The target is a DUF4351 domain-containing protein from Actinomycetes.

Target sequence: MQAGTYEWKSDFALKHIAEGEARGEAKLLLTVLETRGFTIDDDLRERITTCQDHEQLHTWARRATTAESLDEVLS

Starting antibody Fv, numbered sequentially along each chain: VH: QVQLQESGAELMKPGASVKLSCKTSGYTFTDYGIEWLKQRPGHGLEWVGEIRPGIGLIKYNEKFKGRATFTADTSSNMAYMQLSSLTTEDSAIYYCARTNSKSPGSIAYWGQGTSVTVSS VL: DIVMTQSPSSLSVSAGEKVTLSCKSSQSLLLSFLGKNYLAWYQQKPGQAPKLLIYGASTRASGVPDRFTGSGSGTDFTLTISSVQAEDLAVYYCQNYHTLRYTFGAGTKLELK

A model of the two together, with the target as the first chain:
């Protein structure tokens, strides 16, 4: 297997997997926020759904379990 | 035409329970939350809580927790609030209202209000 | 809970005058992530239910006349009526919906001379 060709296909597949994982994490975060009773307008939903930062999404999810405001979650 | 129609006035004694109803029409009942609010003269508006019938979520203002109970009947598009252990401080107009779809948490549609009077 | 303080408690003005109503919150209502303030204004005419005027601090609800303007951010908010009409006789309430528990101001009663 040529390193350049295999690396290209591997990078493409990893990028798609990472995007799918981030999208799944964003959906879970939105579920947690809604379960806590937060209201999510369309602008906020879009910003969360397009986030690709796994560590950020995890930080927000942990905060979402106890926060009293969206600003406490997303700050 | 979104409409919320509330039940009629209630005259109650201290210690009793009251159940207020809110009939909705003109929208898909399960798509929006129903807010309950209390208004006393001199005390303004006070949020009692919210029920989101489509996802089964209920949220109470802590001040009313244990005394207020929200239910909904999706087959009849009815929301209900029961308030127990009534005191004269519960004498108020109670509103049911629907959240604003464009900025949820703000309140776009209001019932006409139900007067509850608690006296010995 | 976020305390909402409105001032003045009442005022009396002539038709055509400009009116400014104040609403102050004990904590910021700004969601910094989006730059949005979660503050609403309501009008309640005698014998009627409240009516939504402004949401998001500055966005007029459908059917609300242009003379009603919401402004401010964070903890200080203003409702301005640029030229008061006879039909504007009402109590005006502000509402926090930034936290999980919604809170209202005590209201400002607008009277016409």
């Amino acid at each position: 297997m040529q390193a350049g060709t295999y690396e290209w296909k591997s990078d493409f597949a990893l990028k798609h997997i990472a995007e799918g994982e981030a999208r799944g994490e964003a959906k879970l975060l939105l579920t947690v926020l809604e379960t806590r009773g937060f209201t999510i307008d369309d602008d906020l939903r879009e910003r969360i759904t397009t986030c690709q930062d796994h560590e950020q999404l995890h930080t927000w999810a942990r905060r979402a379990t106890t926060a009293e405001s969206l600003d406490e979650v997303l700050s | 035409q979104v409409q919320l129609q509330e039940s009629g006035a209630e005259l109650m004694k201290p210690g009793a329970s009251v159940k207020l109803s809110c009939k909705t029409s003109g929208y898909t009942f399960t798509d929006y939350g129903i807010e309950w609010l209390k208004q006393r003269p001199g005390h303004g508006l006070e949020w009692v809580g919210e029920i989101r019938p489509g996802i089964g979520l209920i949220k109470y203002n802590e001040k009313f927790k244990g005394r207020a109970t929200f239910t909904a009947d999706t087959s009849s598009n009815m929301a209900y609030m029961q308030l127990s252990s009534l005191t004269t401080e519960d004498s108020a107009i109670y509103y049911c209202a629907r959240t604003n779809s464009k900025s949820p948490g703000s309140i776009a549609y209001w019932g006409q209000g139900t007067s509850v009077t608690v006296s010995s | 809970d976020i305390v909402m303080t409105q001032s003045p408690s009442s005022l009396s003005v002539s038709a055509g005058e400009k009116v400014t109503l104040s609403c102050k919150s004990s904590q910021s209502l700004l969601l910094s992530f989006l730059g949005k303030n979660y503050l609403a204004w309501y009008q309640q005419k005698p014998g009627q239910a409240p009516k939504l005027l402004i949401y998001g601090a500055s966005t007029r609800a459908s059917g609300v006349p242009d003379r009603f303007t919401g402004s401010g951010s964070g903890t200080d908010f203003t409702l301005t009526i640029s030229s008061v009409q006879a039909e504007d006789l009402a109590v005006y309430y502000c509402q926090n919906y930034h936290t999980l528990r919604y809170t209202f101001g005590a209201g400002t009663k607008l009277e016409l001379k």

All structures and outcomes here are computational predictions, untested by experiment.

## Mutant 1

The light-chain edits are Leu31Arg, Tyr38Ile and Leu100Tyr. Leu31, in CDR-L1, rests on target Leu70 and Asp71, while Tyr38 grazes target Asp41. Leu100, in CDR-L3, lies against target Arg36, Gly37, Phe38 and Glu68, sharing a backbone hydrogen bond with the last.

Predicted binding is far weaker, and the starting Fv remains the working design. The mutant cannot be placed reliably. Exchanging two interface leucines for larger, more polar residues may spoil the fit.

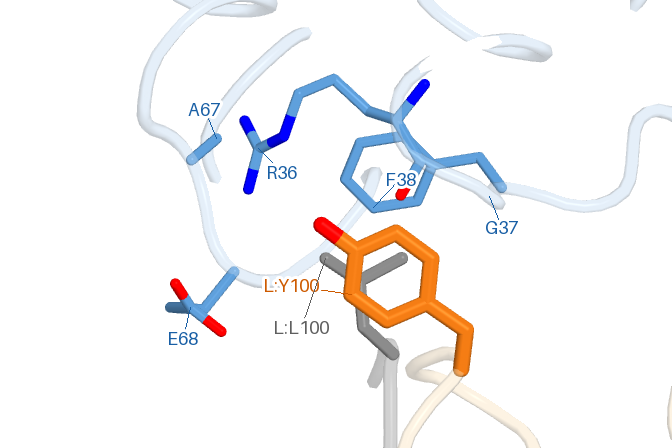
Light-chain Leu100Tyr, overlaid on the earlier pose near target Arg36, Gly37, Phe38 and Glu68, with the old side chain gray, the new one orange and the target blue. Only one of the repeated predictions is pictured each time, with dashes for its possible hydrogen bonds; only those that persist from model to model count as bonds in the text.

## Mutant 2

Heavy-chain Asn100Asp accompanies light-chain Phe33Leu. Asn100 has no lasting target contact. Phe33 sits among target Leu44, Arg47, Trp60 and Leu74, with a backbone hydrogen bond to Arg47.

The pair is predicted to be beneficial and enters the working design. Leu33 keeps the nonpolar contacts except target Leu44, which light-chain Leu31 now reaches. The hydrogen bond goes, as does heavy-chain Leu57's contact with target Thr35. A smaller side chain may let CDR-L1 settle better, although Asp100, also without steady contact, could help indirectly.

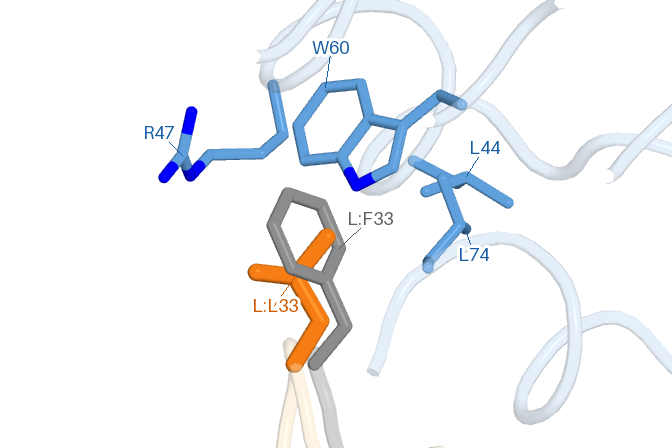
Light-chain Phe33Leu beside target Leu44, Arg47, Trp60 and Leu74.

## Mutant 3

Next come light-chain Leu34Ser and Leu100Phe. Leu34 covers Asp43, Leu44 and Arg47 on a target helix, and Leu100 nestles against the target's Arg36–Phe38 stretch and Glu68.

This mutant underperforms badly in silico and is dropped. No dependable binding mode emerges. Serine gives up nonpolar surface and phenylalanine may be too bulky, so either could be responsible.

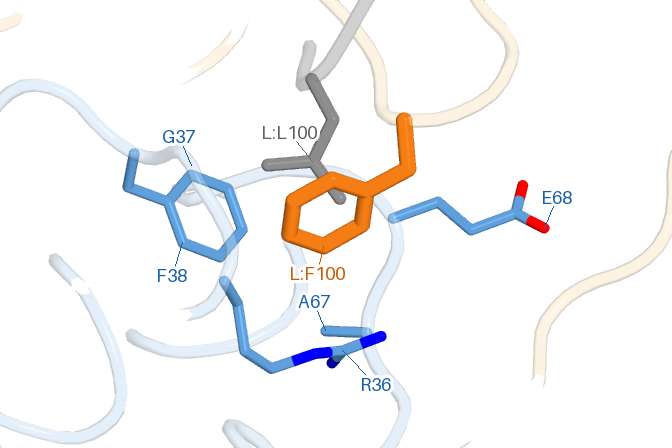
Light-chain Leu100Phe near target Arg36, Gly37, Phe38 and Glu68.

## Mutant 4

Heavy-chain Arg52Ser joins light-chain Leu34Arg and Tyr38Lys. Arg52, in CDR-H2, hydrogen-bonds to the backbone of target Gly37 and Phe38. Leu34 leans on target Asp43, Leu44 and Arg47, and Tyr38 now hydrogen-bonds to target Asp41.

The edits are expected to reduce affinity sharply and are discarded. The complex is too uncertain to read. Serine probably cannot span arginine's reach, and Arg34 would bring positive charge close to target Arg47.

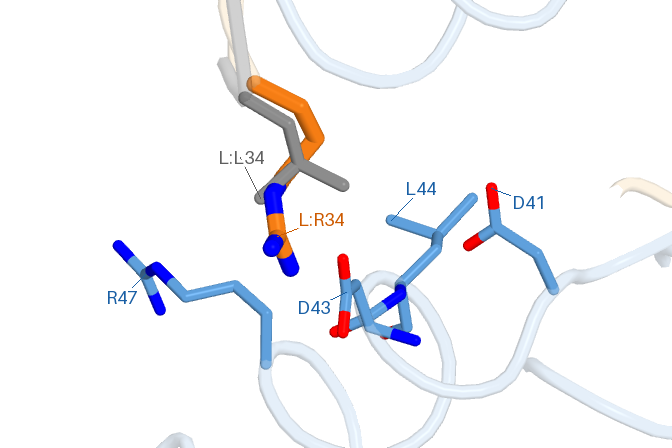
Light-chain Leu34Arg, overlaid on the earlier pose beside target Asp43, Leu44 and Arg47.

## Mutant 5

Here the light chain receives Leu33Asp, Tyr38Phe and Leu100Val. Leu33 contacts target Arg47, Trp60 and Leu74, Tyr38 bonds to target Asp41, and Leu100 meets the target around Gly37 and Glu68.

Predicted binding is much weaker, so the working design stands. Without a trustworthy structure, one plausible cause is the cost of burying aspartate in a largely nonpolar site. The shorter valine may also leave a gap.

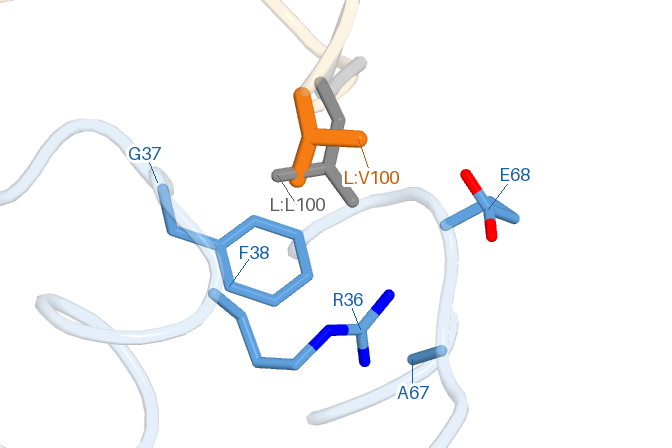
Light-chain Leu100Val near target Arg36, Gly37, Phe38 and Glu68.

## Mutant 6

Heavy-chain Arg52Tyr is combined with light-chain Leu34Phe and Tyr38Phe. The old residues touch, respectively, the target's Gly37–Phe38 backbone, its helix around Leu44, and its Asp41.

The combination is predicted to be strongly deleterious and is not kept. Its placement is unresolved. Tyrosine may be unable to reproduce arginine's hydrogen bonds, and a rigid ring at light-chain 34 may crowd the helix.

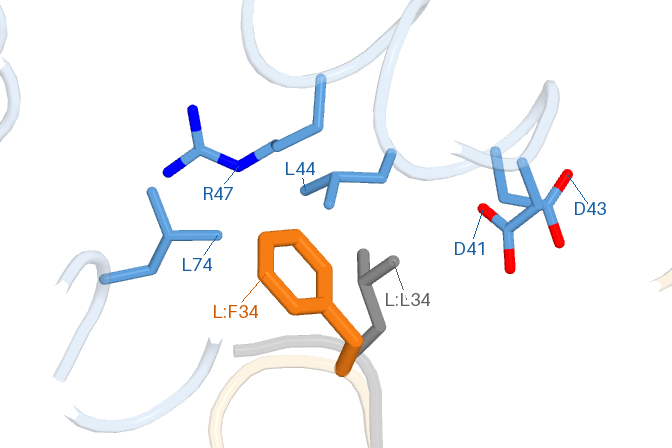
Light-chain Leu34Phe, overlaid on the earlier pose beside target Asp43, Leu44 and Arg47.

## Mutant 7

The edits are heavy-chain Lys59Arg with light-chain Ser32Lys and His98Asn. Lys59 hydrogen-bonds to the backbone of target Gly37, Ser32 hydrogen-bonds to target Asp71, and His98 lies against target Ser69 and Asp71.

Predicted binding is stronger, and all three are carried forward. Lys32 keeps a backbone hydrogen bond to Asp71 and adds a salt bridge. Arg59 touches Gly37 without bonding, and Asn98 only skims the target. The new charge pair is the likeliest contributor, though it is not tested alone.

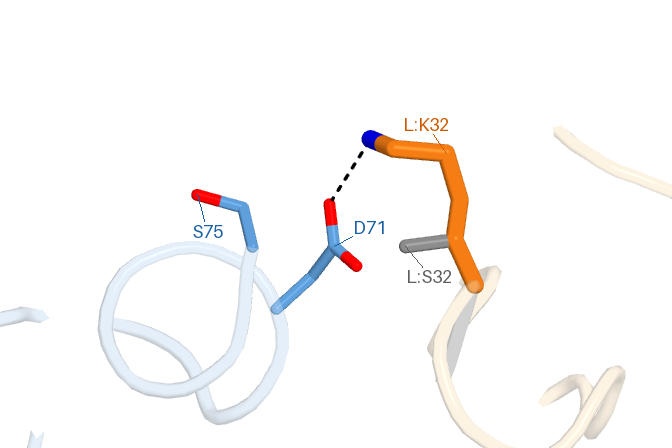
Light-chain Ser32Lys beside target Asp71.

## Mutant 8

Heavy-chain Pro104Leu is paired with light-chain Leu31Val. Pro104, in CDR-H3, rests on target Thr39 and Asp41, and Leu31 on target Leu70, Asp71 and Leu74.

The pair is predicted to be neutral and is not adopted. Leu104 contacts target Asp43 instead, Val31 falls short of Leu74, and light-chain Lys36 loses its salt bridge to Asp41. Added hydrogen bonds from heavy-chain Arg52 and Arg59 to the target backbone may offset these losses.

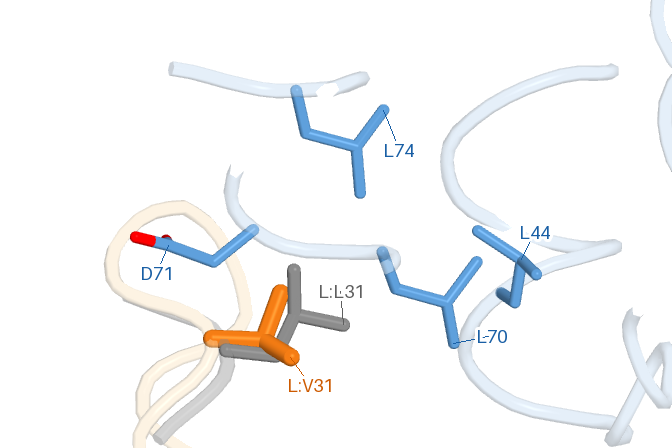
Light-chain Leu31Val near target Leu70, Asp71 and Leu74.

## Mutant 9

Light-chain Leu34Pro and Lys36Arg both fall in CDR-L1. Leu34 touches target Asp43, Leu44 and Arg47, while Lys36 forms salt bridges with target Asp41 and Asp43.

The mutant is predicted to weaken binding greatly and is set aside. Arg36 preserves both bridges, but Pro34 misses Arg47, and light-chain Lys32 loses its hold on target Asp71. Proline restricts the backbone and may reshape the loop.

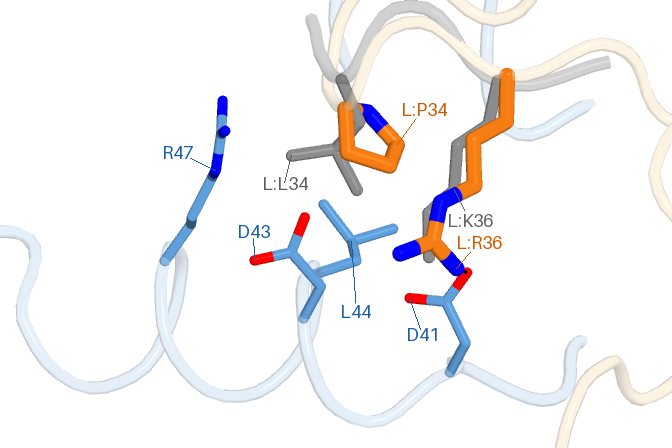
Light-chain Leu34Pro and Lys36Arg with target Asp41, Asp43, Leu44 and Arg47.

## Mutant 10

Heavy-chain Arg52Phe comes with light-chain Leu31Ile. Arg52 hydrogen-bonds to the backbone of target Gly37, and Leu31 spans target Leu70, Asp71 and Leu74.

A large drop in affinity is expected, leaving the working design unchanged. Phe52 makes no persistent contact, and Ile31 retains only Leu70. Since the similarly branched valine was tolerated in mutant 8, suspicion falls more on losing arginine's hydrogen-bond donors.

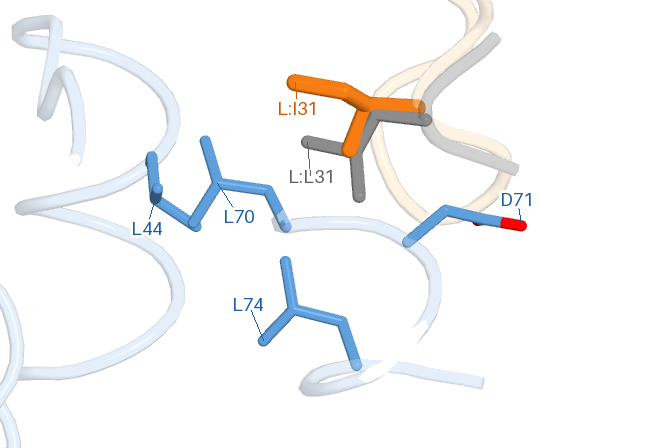
Light-chain Leu31Ile near target Leu70, Asp71 and Leu74.

## Mutant 11

The light-chain edits Leu30Asn and Leu31Pro are adjacent. Leu30 just brushes target Asp71, whereas Leu31 contacts target Leu70, Asp71 and Leu74.

In silico, the mutant underperforms by a wide margin, and neither edit is retained. Asn30 remains peripheral, Pro31 misses Leu74, and light-chain Lys32 loses its salt bridge to Asp71. As in mutant 9, proline may distort CDR-L1.

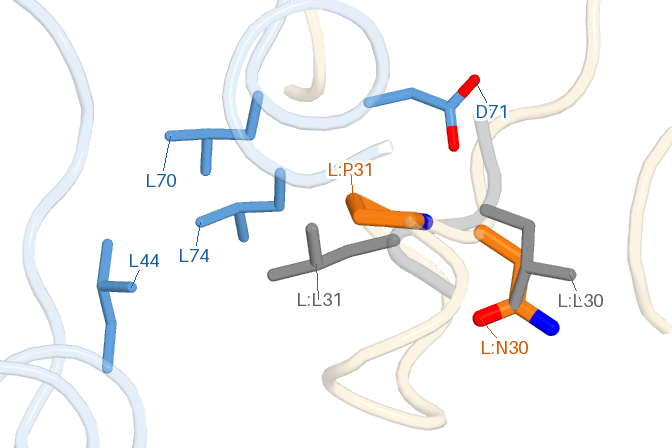
Light-chain Leu30Asn and Leu31Pro near target Leu70, Asp71 and Leu74.

## Mutant 12

This mutant carries light-chain Leu33Trp and Tyr97Leu. Leu33 lies against target Arg47, Trp60 and Leu74, and Tyr97 makes glancing contact with target Thr39.

Predicted binding is weaker, so the working design holds. Trp33 additionally reaches target Leu44 and Ile48, but Leu97 has no steady contact and light-chain Lys32 loses its bridge to target Asp71. The large indole may win local contacts by displacing its neighbors.

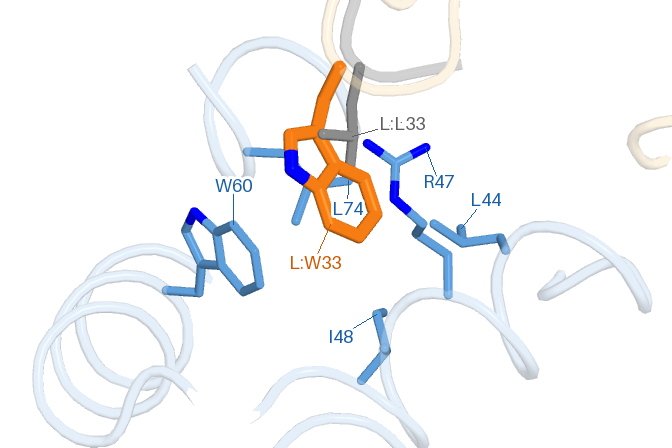
Light-chain Leu33Trp among target Leu44, Arg47, Ile48, Trp60 and Leu74.

## Mutant 13

Light-chain Leu31Phe is made with Tyr38Leu. Leu31 touches target Leu70, Asp71 and Leu74. Tyr38 hydrogen-bonds to target Asp41 and contacts Leu70.

The pair is expected to enhance affinity and joins the working design. Phe31 keeps leucine's contacts and extends to target Leu44, while Leu38 makes no lasting contact. Light-chain Leu33 slips off target Trp60, and Leu34 off Arg47. The ring plausibly fills nonpolar space between target helices, perhaps using room that Tyr38 vacates.

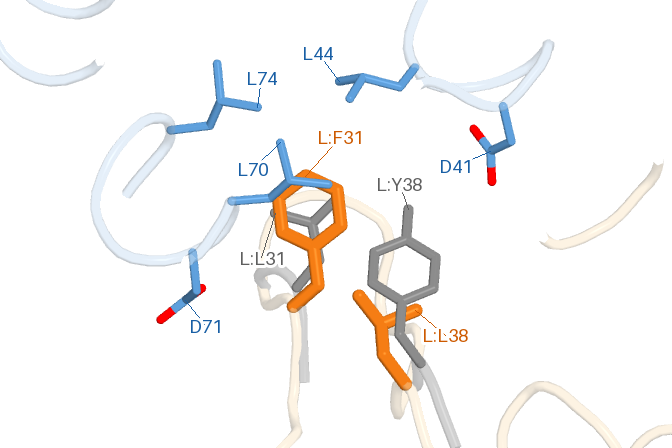
Light-chain Leu31Phe and Tyr38Leu with target Asp41, Leu44, Leu70, Asp71 and Leu74.

## Mutant 14

Heavy-chain Arg52His accompanies light-chain Leu33Gly. Arg52 bonds to the backbone of target Gly37 and Phe38, and Leu33 rests on target Arg47 and Leu74.

These edits are predicted to be highly deleterious and are dropped. No reliable arrangement is found. Histidine is shorter than arginine and glycine has no side chain, so both contact sites may be lost.

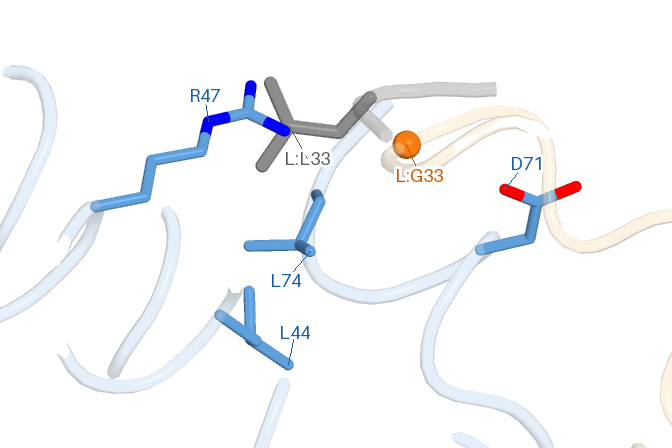
Light-chain Leu33Gly near target Arg47 and Leu74.

## Mutant 15

The edits are heavy-chain Leu57Arg and light-chain Leu33His. Leu57 lightly touches target Glu34, Thr35 and Gly37, while Leu33 contacts target Arg47 and Leu74.

Predicted binding falls steeply, and the working design is unaltered. The binding mode is uncertain. Polar histidine may suit the surface around Leu74 poorly, though Arg57 could share the blame.

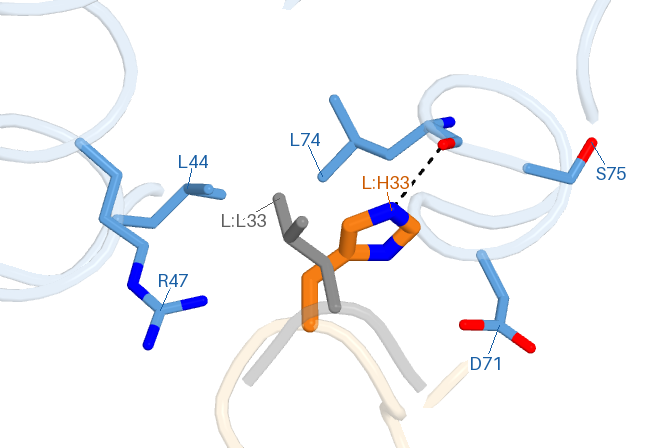
Light-chain Leu33His near target Arg47 and Leu74.

## Mutant 16

Light-chain Lys36Tyr is paired with Asn98Leu. Lys36 bridges target Asp41 and Asp43, and Asn98 skims target Glu68, Ser69 and Leu70.

The pair is predicted to weaken binding and is not kept. Tyr36 offers only a hydrogen bond to Asp41. Leu98 gains contact with target Ser69 and Asp71 and a backbone hydrogen bond to Leu70, but this apparently cannot repay the lost charge pairing.

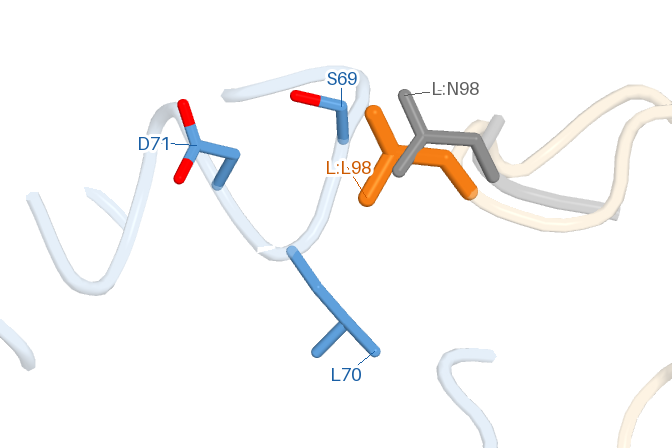
Light-chain Asn98Leu beside target Ser69, Leu70 and Asp71.

## The resulting design

Mutant 13 is the best overall, with a confidently modelled interface and far stronger predicted binding than the start. It carries heavy-chain Lys59Arg and Asn100Asp, and light-chain Leu31Phe, Ser32Lys, Phe33Leu, Tyr38Leu and His98Asn.

Final sequence: VH: QVQLQESGAELMKPGASVKLSCKTSGYTFTDYGIEWLKQRPGHGLEWVGEIRPGIGLIRYNEKFKGRATFTADTSSNMAYMQLSSLTTEDSAIYYCARTDSKSPGSIAYWGQGTSVTVSS VL: DIVMTQSPSSLSVSAGEKVTLSCKSSQSLLFKLLGKNLLAWYQQKPGQAPKLLIYGASTRASGVPDRFTGSGSGTDFTLTISSVQAEDLAVYYCQNYNTLRYTFGAGTKLELK

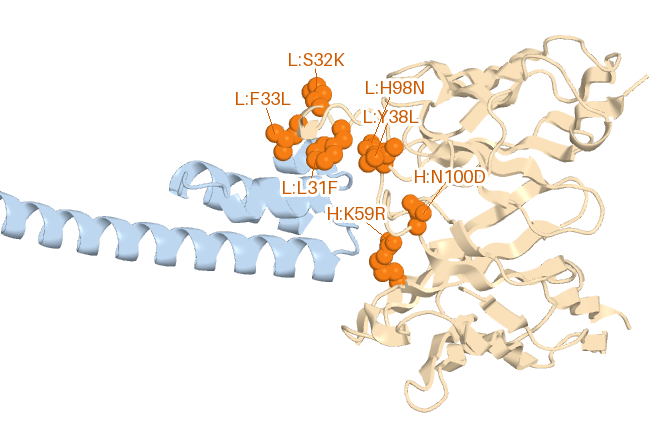
The final complex, with the target pale blue, the binder pale orange and side chains that differ from the start as orange spheres.

Because edits always come in groups, preferences at single positions are inferences. The predictions favor a CDR-L1 that lays nonpolar side chains across the target's Leu44, Arg47, Leu70 and Leu74: phenylalanine at light-chain 31 and leucine at 33 and 34. Beside them, they favor lysines at light-chain 32 and 36, pairing with target Asp71 and with Asp41 and Asp43.

At the target's Gly37–Thr39 loop, the favored design has heavy-chain Arg52 donating backbone hydrogen bonds, flanked by heavy-chain Arg59 and Pro104 and light-chain Leu100. Every mutant replacing Arg52, Leu34 or Leu100 fares far worse in silico, whereas light-chain Tyr38 is replaceable alongside Phe31. The predictions also disfavor proline at light-chain 31 or 34, polar residues or glycine at 33, and extra contacts gained at the expense of the salt bridges.